Substitutions in a minibinder against primosomal replication protein N

The target is primosomal replication protein N from Morganellaceae.

Target sequence: MLKFDKDNRLVLDELKTLEDYLRALAYCNSSIMRIDTSLDKHQESDSDWAIRARTARKYLNWQRRAICDQLAILKRQRKEVDYSRRILRNEILVAELKKLITHEEFMQLVNKAETEVSAQLVSVLEVEHDYD

Starting binder sequence: SDDDERNRRRLRRLLQRLKKLIKKIKRFYKKARDAGNRSIAREAAQLLNSARDVYDEYKQMEDRPNRYTVYDLEDYIEYLEEKLEELRRKYRRS

Folding the sequences together gives this model.
Amino acid sequence: MLKFDKDNRLVLDELKTLEDYLRALAYCNSSIMRIDTSLDKHQESDSDWAIRARTARKYLNWQRRAICDQLAILKRQRKEVDYSRRILRNEILVAELKKLITHEEFMQLVNKAETEVSAQLVSVLEVEHDYD
Amino acid sequence: SDDDERNRRRLRRLLQRLKKLIKKIKRFYKKARDAGNRSIAREAAQLLNSARDVYDEYKQMEDRPNRYTVYDLEDYIEYLEEKLEELRRKYRRS
Repeated sequence: MLKFDKDNRLVLDELKTLEDYLRALAYCNSSIMRIDTSLDKHQESDSDWAIRARTARKYLNWQRRAICDQLAILKRQRKEVDYSRRILRNEILVAELKKLITHEEFMQLVNKAETEVSAQLVSVLEVEHDYD
Repeated sequence: SDDDERNRRRLRRLLQRLKKLIKKIKRFYKKARDAGNRSIAREAAQLLNSARDVYDEYKQMEDRPNRYTVYDLEDYIEYLEEKLEELRRKYRRS
């Protein structure tokens, strides 16, 4: 649930979850669109109303950017968790599959996997990346 | 039209300003990184990545901006300047 202060400005401090930030972003986008529509209808750039509308739009834009910055952090954290979960799941899967075959069979698969990883890393390392 | 040309000139000036600001953020990032301040360096890297993405986005719109494109980039640059100054203050206290 979005909260607003006494000046009817969105309160960012109380946003916690990814869903909270997405709702706040939608509010900012909606509000900016309404302002832009009104500015298109009233193309007088120096009226008192137009000046206040532009100022309100700037404030909403800053809030939108702050929300986007936090979303980027949360998305990156999600990627890190997903990567860690995948590694853990694979370790558990290998442990369970190991119970179904002999040690010798397992070591043959390990050696095959190590060989294939080495081959793929050589191929990847031959690709140049442009940094800067 | 005259408005379109004015918006193109404004956008080009803002892109030049953003490019200079990106260089400032990059220098600050290197300073924090070389000093071993991992927290400040991480925050600076986040700003740098965001600024580079925004620059690339608005560079693609350079030939056909409207006034809202100009407003959005101007607002972003001012936001970014405030965030960099806030981060510089944080660094000085650390």

All structures here are computed, and the effect of each sequence change is inferred from those predictions rather than measured.

If Y58→F + Y68→D + D75→S is engineered into the starting binder, our initial template, the target is predicted to find it a far looser partner. On helix 3, Y68 packs against the target's D36, L39, D40 and R57 and hydrogen bonds to D36 and D40. Aspartate loses all that and puts a like charge near D36. S75 still touches the target's N61 and W62 but leaves K58, while position 58 of the binder hardly makes contact either way. The blame can't be apportioned from this mutant.

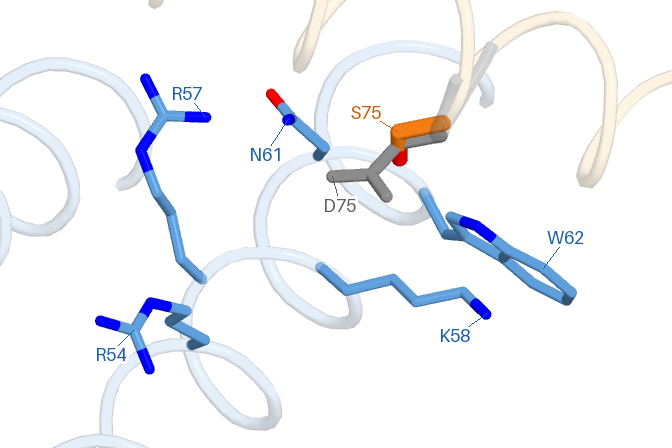
D75→S beside target R57, K58, N61 and W62, with the old side chain gray, the new one orange and target residues blue. Only one of the repeated predictions is pictured each time, with dashes for its possible hydrogen bonds; only those that persist from model to model count as bonds in the text.

Q46→I + Y68→M + Y79→M seems to diminish predicted affinity sharply, and the model finds no convincing way to dock the mutant. Besides Y68, it removes Y79, which lies against the target's W62, R65 and A66 and hydrogen bonds to D69. Methionine offers neither a flat ring nor a hydroxyl, which may matter. Q46 only grazes the target.

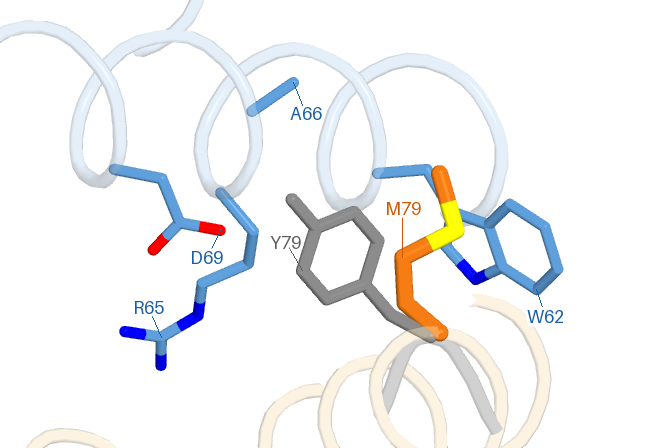
Y79→M laid onto the template's pose, near target W62, R65, A66 and D69.

In the event of Y58→F + R67→Q + D72→E, computed affinity drops steeply, again without a reliable pose. In the template, R67 forms a salt bridge with the target's D40 and hydrogen bonds to the L39 backbone, while D72 pairs with the target's R57 and R64. Glutamine removes the charge at one site and glutamate lengthens the reach at the other, so either could contribute.

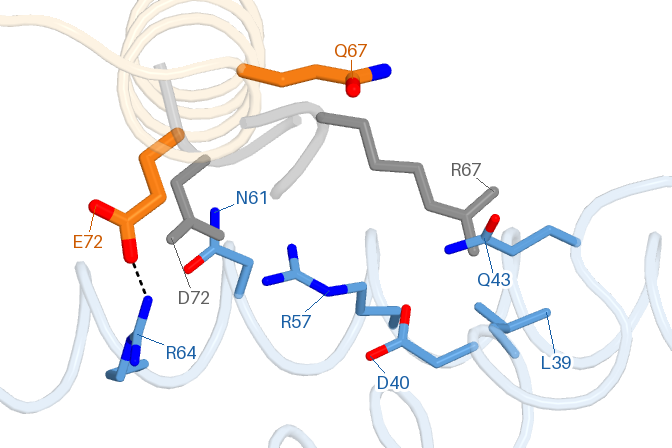
D72→E and R67→Q with target L39, D40, R57, N61 and R64.

With Y68→R + E78→K + Y79→L built in, the binder is expected to be a much looser partner. Its placement is uncertain, so only the old contacts guide us. E78 pairs with the target's K58, and lysine would turn that attraction into repulsion. The rings at binder positions 68 and 79 disappear too.

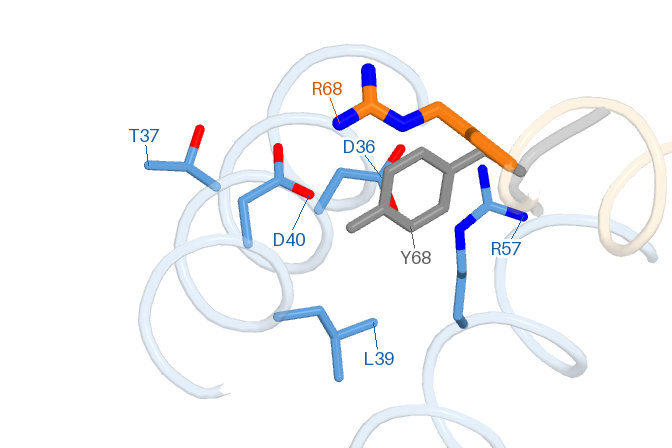
Y68→R laid onto the template's pose, near target D36, L39, D40 and R57.

D75→S alone seems to weaken modelled affinity greatly, leaving no trustworthy pose. D75 sits in the middle of helix 3's binding face, against the target's K58 and N61, with hydrogen bonds involving N61 and W62. Serine is shorter and uncharged, presumably a poor match for such basic surroundings. This substitution could by itself account for the first mutant's loss.

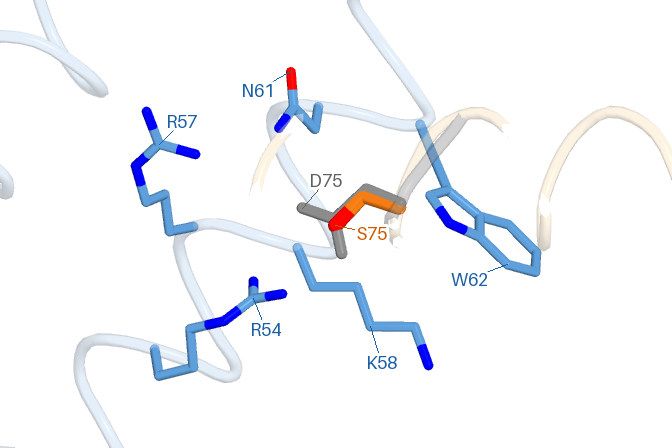
D75→S laid onto the template's pose, near target R57, K58, N61 and W62.

Given R67→K + E74→G + E78→K, predicted affinity falls a long way, and the docking is unreliable. Lysine keeps R67's charge but lacks its forked hydrogen-bonding tip. E74 has no lasting target contact, though glycine may loosen the helix, and K78 again sets a positive charge where the target presents K58. Any of these may be responsible.

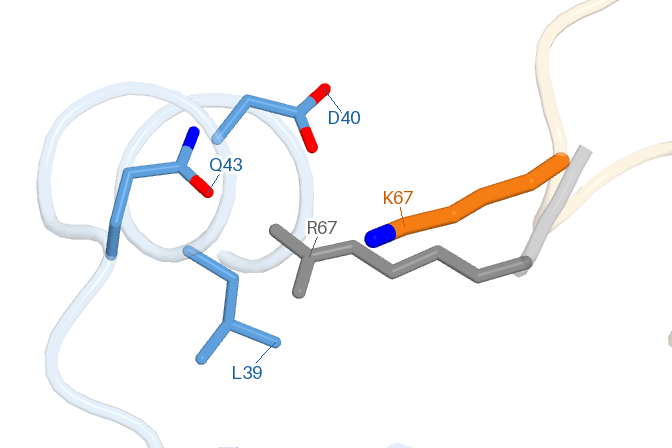
R67→K beside target L39, D40 and Q43.

If Y68→H goes in, the target is predicted to find the binder a tighter partner. Histidine keeps the packing on the target's D36 and the hydrogen bond to D40 but gives up L39 and R57. Elsewhere, binder D75 gains a salt bridge to R57, Y76 a hydrogen bond to N61, and V54 contact with R65, while Y71 leaves R54 and Y79 loses its bond to D69. The smaller ring may let the helix settle more comfortably. This mutant becomes the template.

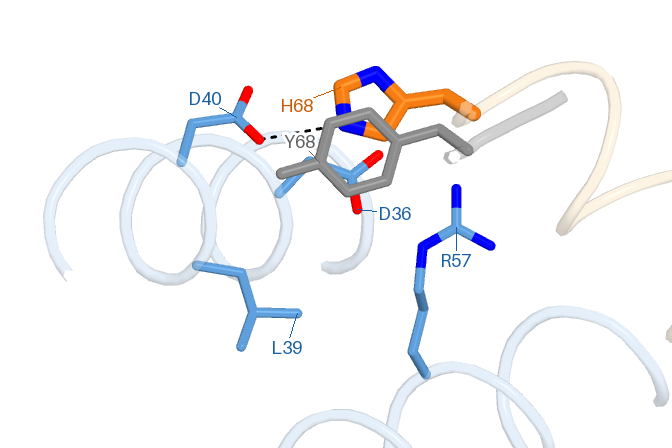
Y68→H with target D36, L39, D40 and R57.

E82→M seems to leave predicted affinity intact. Both side chains rest on the target's W62, suggesting that the contact depends on their carbon atoms more than on charge. The template keeps E82.

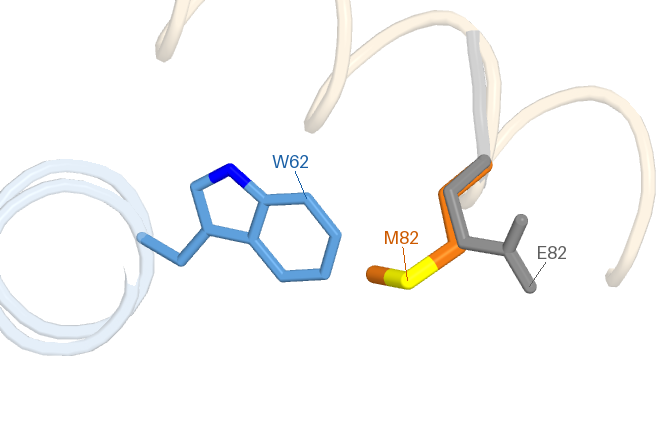
E82→M beside target W62.

In the event of Y29→W, computed affinity stays about where it is. Neither ring makes sustained contact with the target from this helix 1 position, and the substitution is not kept.

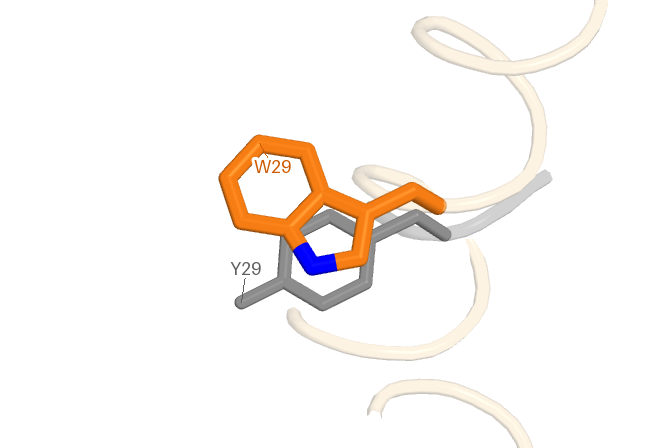
Y29→W, with no target residue close enough to show.

Engineering in D75→S + Y76→E + E82→R is expected to make a far looser partner, with no dependable pose. D75 now has its salt bridge to the target's R57 to lose as well. Y76 gives up a ring that packs on the target's N61 and R65, and E82 reverses charge beside W62. Since D75→S was so costly alone, we learn little about the others.

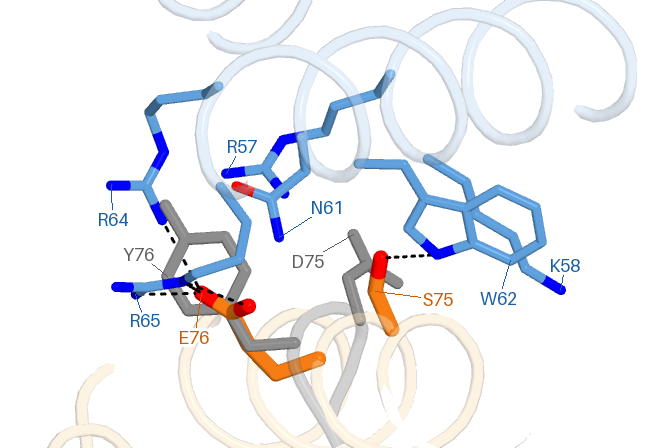
D75→S and Y76→E with target R57, K58, N61, W62, R64 and R65.

H68→N + Y76→L + E78→Y seems to cut predicted affinity heavily. N68 hydrogen bonds to the target's D36 instead of D40, L76 retains only the packing on R65, and Y78 trades the K58 salt bridge for contact with W62. Binder D72 and D75 also lose their hydrogen bonds to N61, and D75 its pairing with R57. The central polar network appears to unravel, though no single substitution can be blamed.

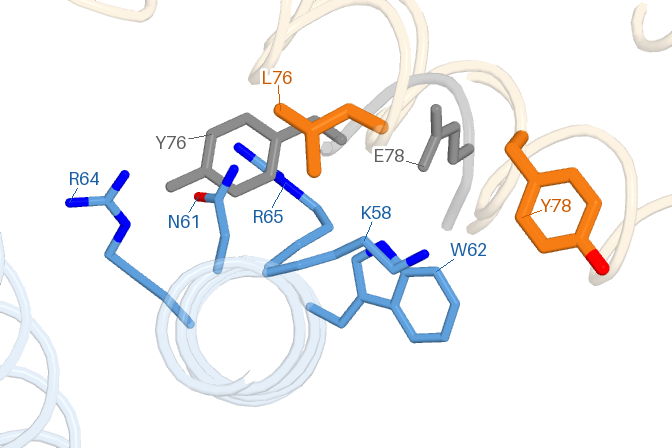
Y76→L and E78→Y with target K58, N61, W62, R64 and R65.

With N49→Y, modelled affinity decreases sharply. On helix 2, N49 just brushes the target's R76, whereas tyrosine packs on Y131 near the target's C terminus. Binder Y79 regains its bond to D69, but V54 comes off R65 and Y76 off N61. The bulky ring may make its new contact at the expense of the main interface.

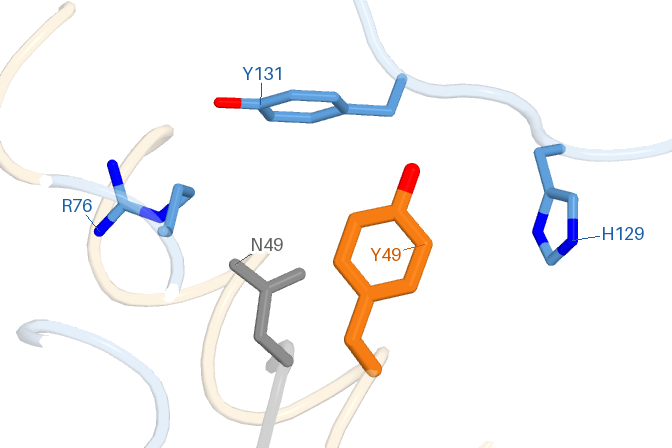
N49→Y near target R76, H129 and Y131.

If V54→P + Y71→Q + D75→S is introduced, the target is predicted to find the binder much looser, and no clear pose emerges. V54 normally packs on the target's R65, and proline is liable to distort helix 2. Y71 has only glancing contact to lose. Here too, D75→S may be explanation enough.

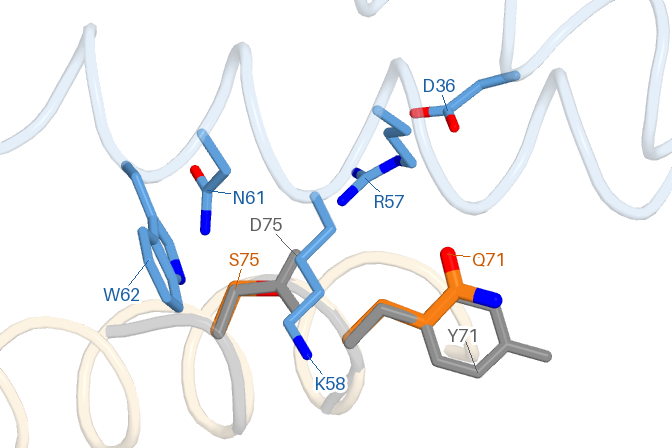
D75→S and Y71→Q with target D36, R57, K58, N61 and W62.

L80→Y seems to leave computed affinity much as it was. Leucine makes no persistent target contact, while tyrosine packs on and hydrogen bonds to the target's R65, and binder Y79 recovers its bond to D69. The contacts don't explain why this brings no gain. L80 stays.

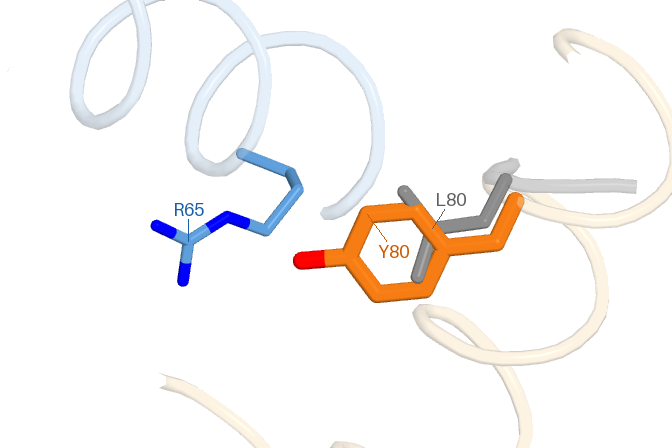
L80→Y beside target R65.

In the event of Q46→D + Y71→W + E78→D, predicted affinity increases. D46 keeps glutamine's packing on the target's I73 and adds a salt bridge to R76. Where Y71 only skims the surface, the broader tryptophan covers the target's L39, R54 and R57, a sensible match for a leucine and the long stems of arginines. D78 preserves the K58 salt bridge and packs on K58 and W62, while binder R67 picks up its hydrogen bond to the L39 backbone again. The credit belongs to the set, which is carried forward as the new template.

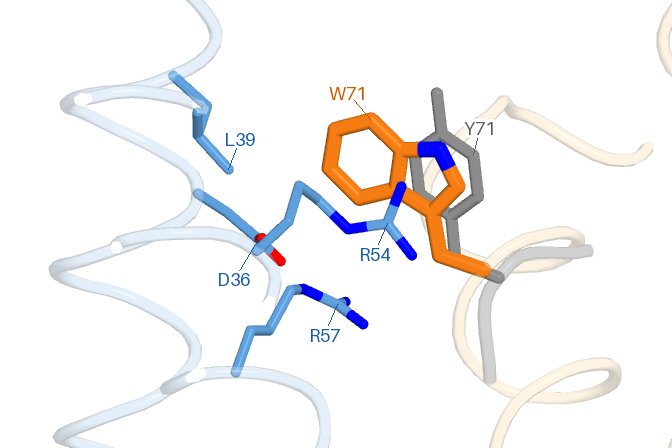
Y71→W with target D36, L39, R54 and R57.

Put Y76→M into this binder and the target is expected to find it an essentially unchanged partner. Methionine still packs on the target's N61 and R65 but loses tyrosine's hydrogen bonds to N61 and R64, while binder Y79 bonds to D69 again. Packing may be the main job here. The template retains Y76.

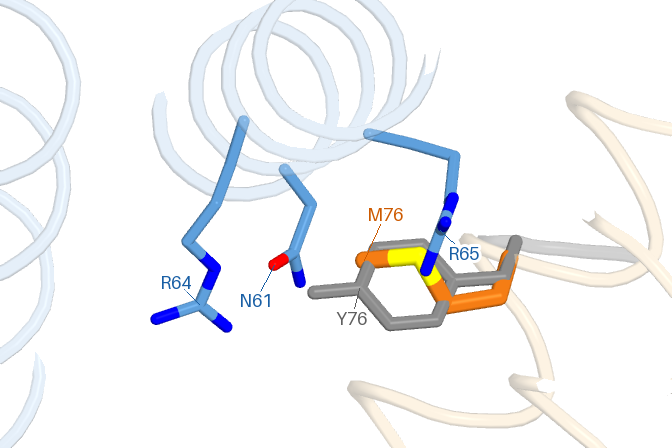
Y76→M with target N61, R64 and R65.

D72→E seems to diminish predicted affinity. Aspartate bridges the target's R57 and R64 and hydrogen bonds to N61, but glutamate holds only R64. Binder W71 also slips off R57 and Y76 loses its bond to N61, and new contacts toward the target's D36, D69 and R76 don't compensate. With the charge conserved, the extra methylene probably misplaces the carboxylate.

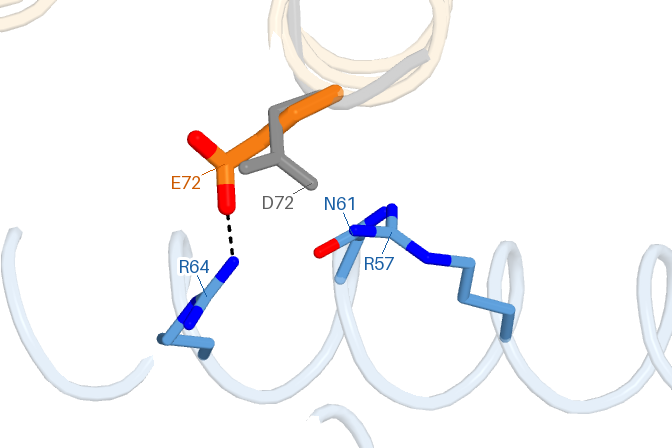
D72→E with target R57, N61 and R64.

Given E57→H, computed affinity stays put. Neither side chain at this helix 2 position engages the target steadily, so the lost charge apparently matters little. The template is unchanged.

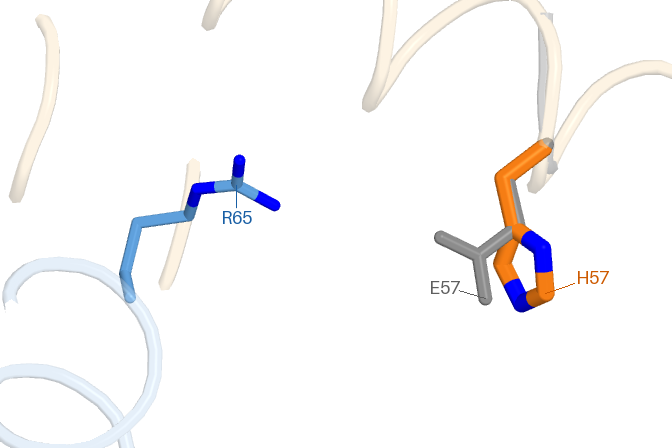
E57→H near target R65.

If R67→E + W71→D + Y79→E is engineered in, the binder is predicted to be a far looser partner. None of the new acids keeps a stable target contact. Position 67 no longer complements the target's D40, and the rings covering L39 and W62 are gone. The pose shifts, and binder D72 loses its salt bridge to R64. Even on this rather basic surface, added negative charge appears unable to replace specific contacts.

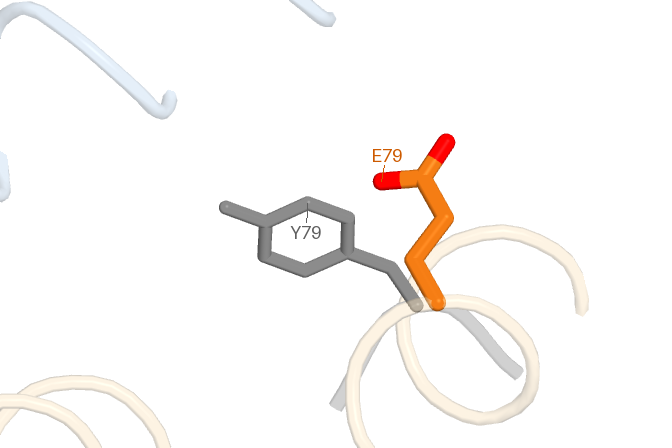
Y79→E with the old binder laid onto the new pose, and no target residue close enough to show.

The best design overall is the starting binder with Q46→D + Y68→H + Y71→W + E78→D. Its predicted binding is far better than the start's, and its interface is modelled with confidence.

Final binder sequence: SDDDERNRRRLRRLLQRLKKLIKKIKRFYKKARDAGNRSIAREAADLLNSARDVYDEYKQMEDRPNRHTVWDLEDYIDYLEEKLEELRRKYRRS

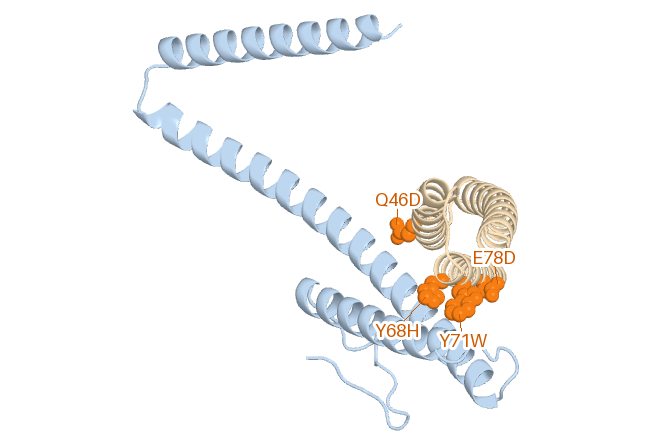
The final complex, with the target pale blue, the binder pale orange and side chains that differ from the start as orange spheres.

What the predictions favor is a helix 3 that presents short acids to the target's R57, K58, N61 and R64. Aspartates at binder positions 72 and 75 have the clearest support, since lengthening the former or swapping the latter for serine is costly on its own. An acid at 78 pairs with the target's K58. Toward the target's D36 and D40, histidine is preferred over tyrosine at 68, with arginine alongside at 67.

Around that polar center, the favored design has tryptophan at 71 over the target's L39, R54 and R57, and tyrosine at 79 over W62, R65 and A66, though neither position was changed alone. Position 76 accepts tyrosine or methionine, and 82 glutamate or methionine. Helix 2 adds V54 against the target's R65, S50 bonding to R65 and D69, and D46 paired with R76.

The predictions argue against tyrosine at binder position 49 and, on the weaker evidence of combined substitutions, against lysine at 78, acids at 67, 68, 71 or 79, and helix-breaking residues near the interface. Extra contacts at the edge bring no predicted benefit by themselves, so the priority is keeping the central salt bridges and hydrogen bonds in place.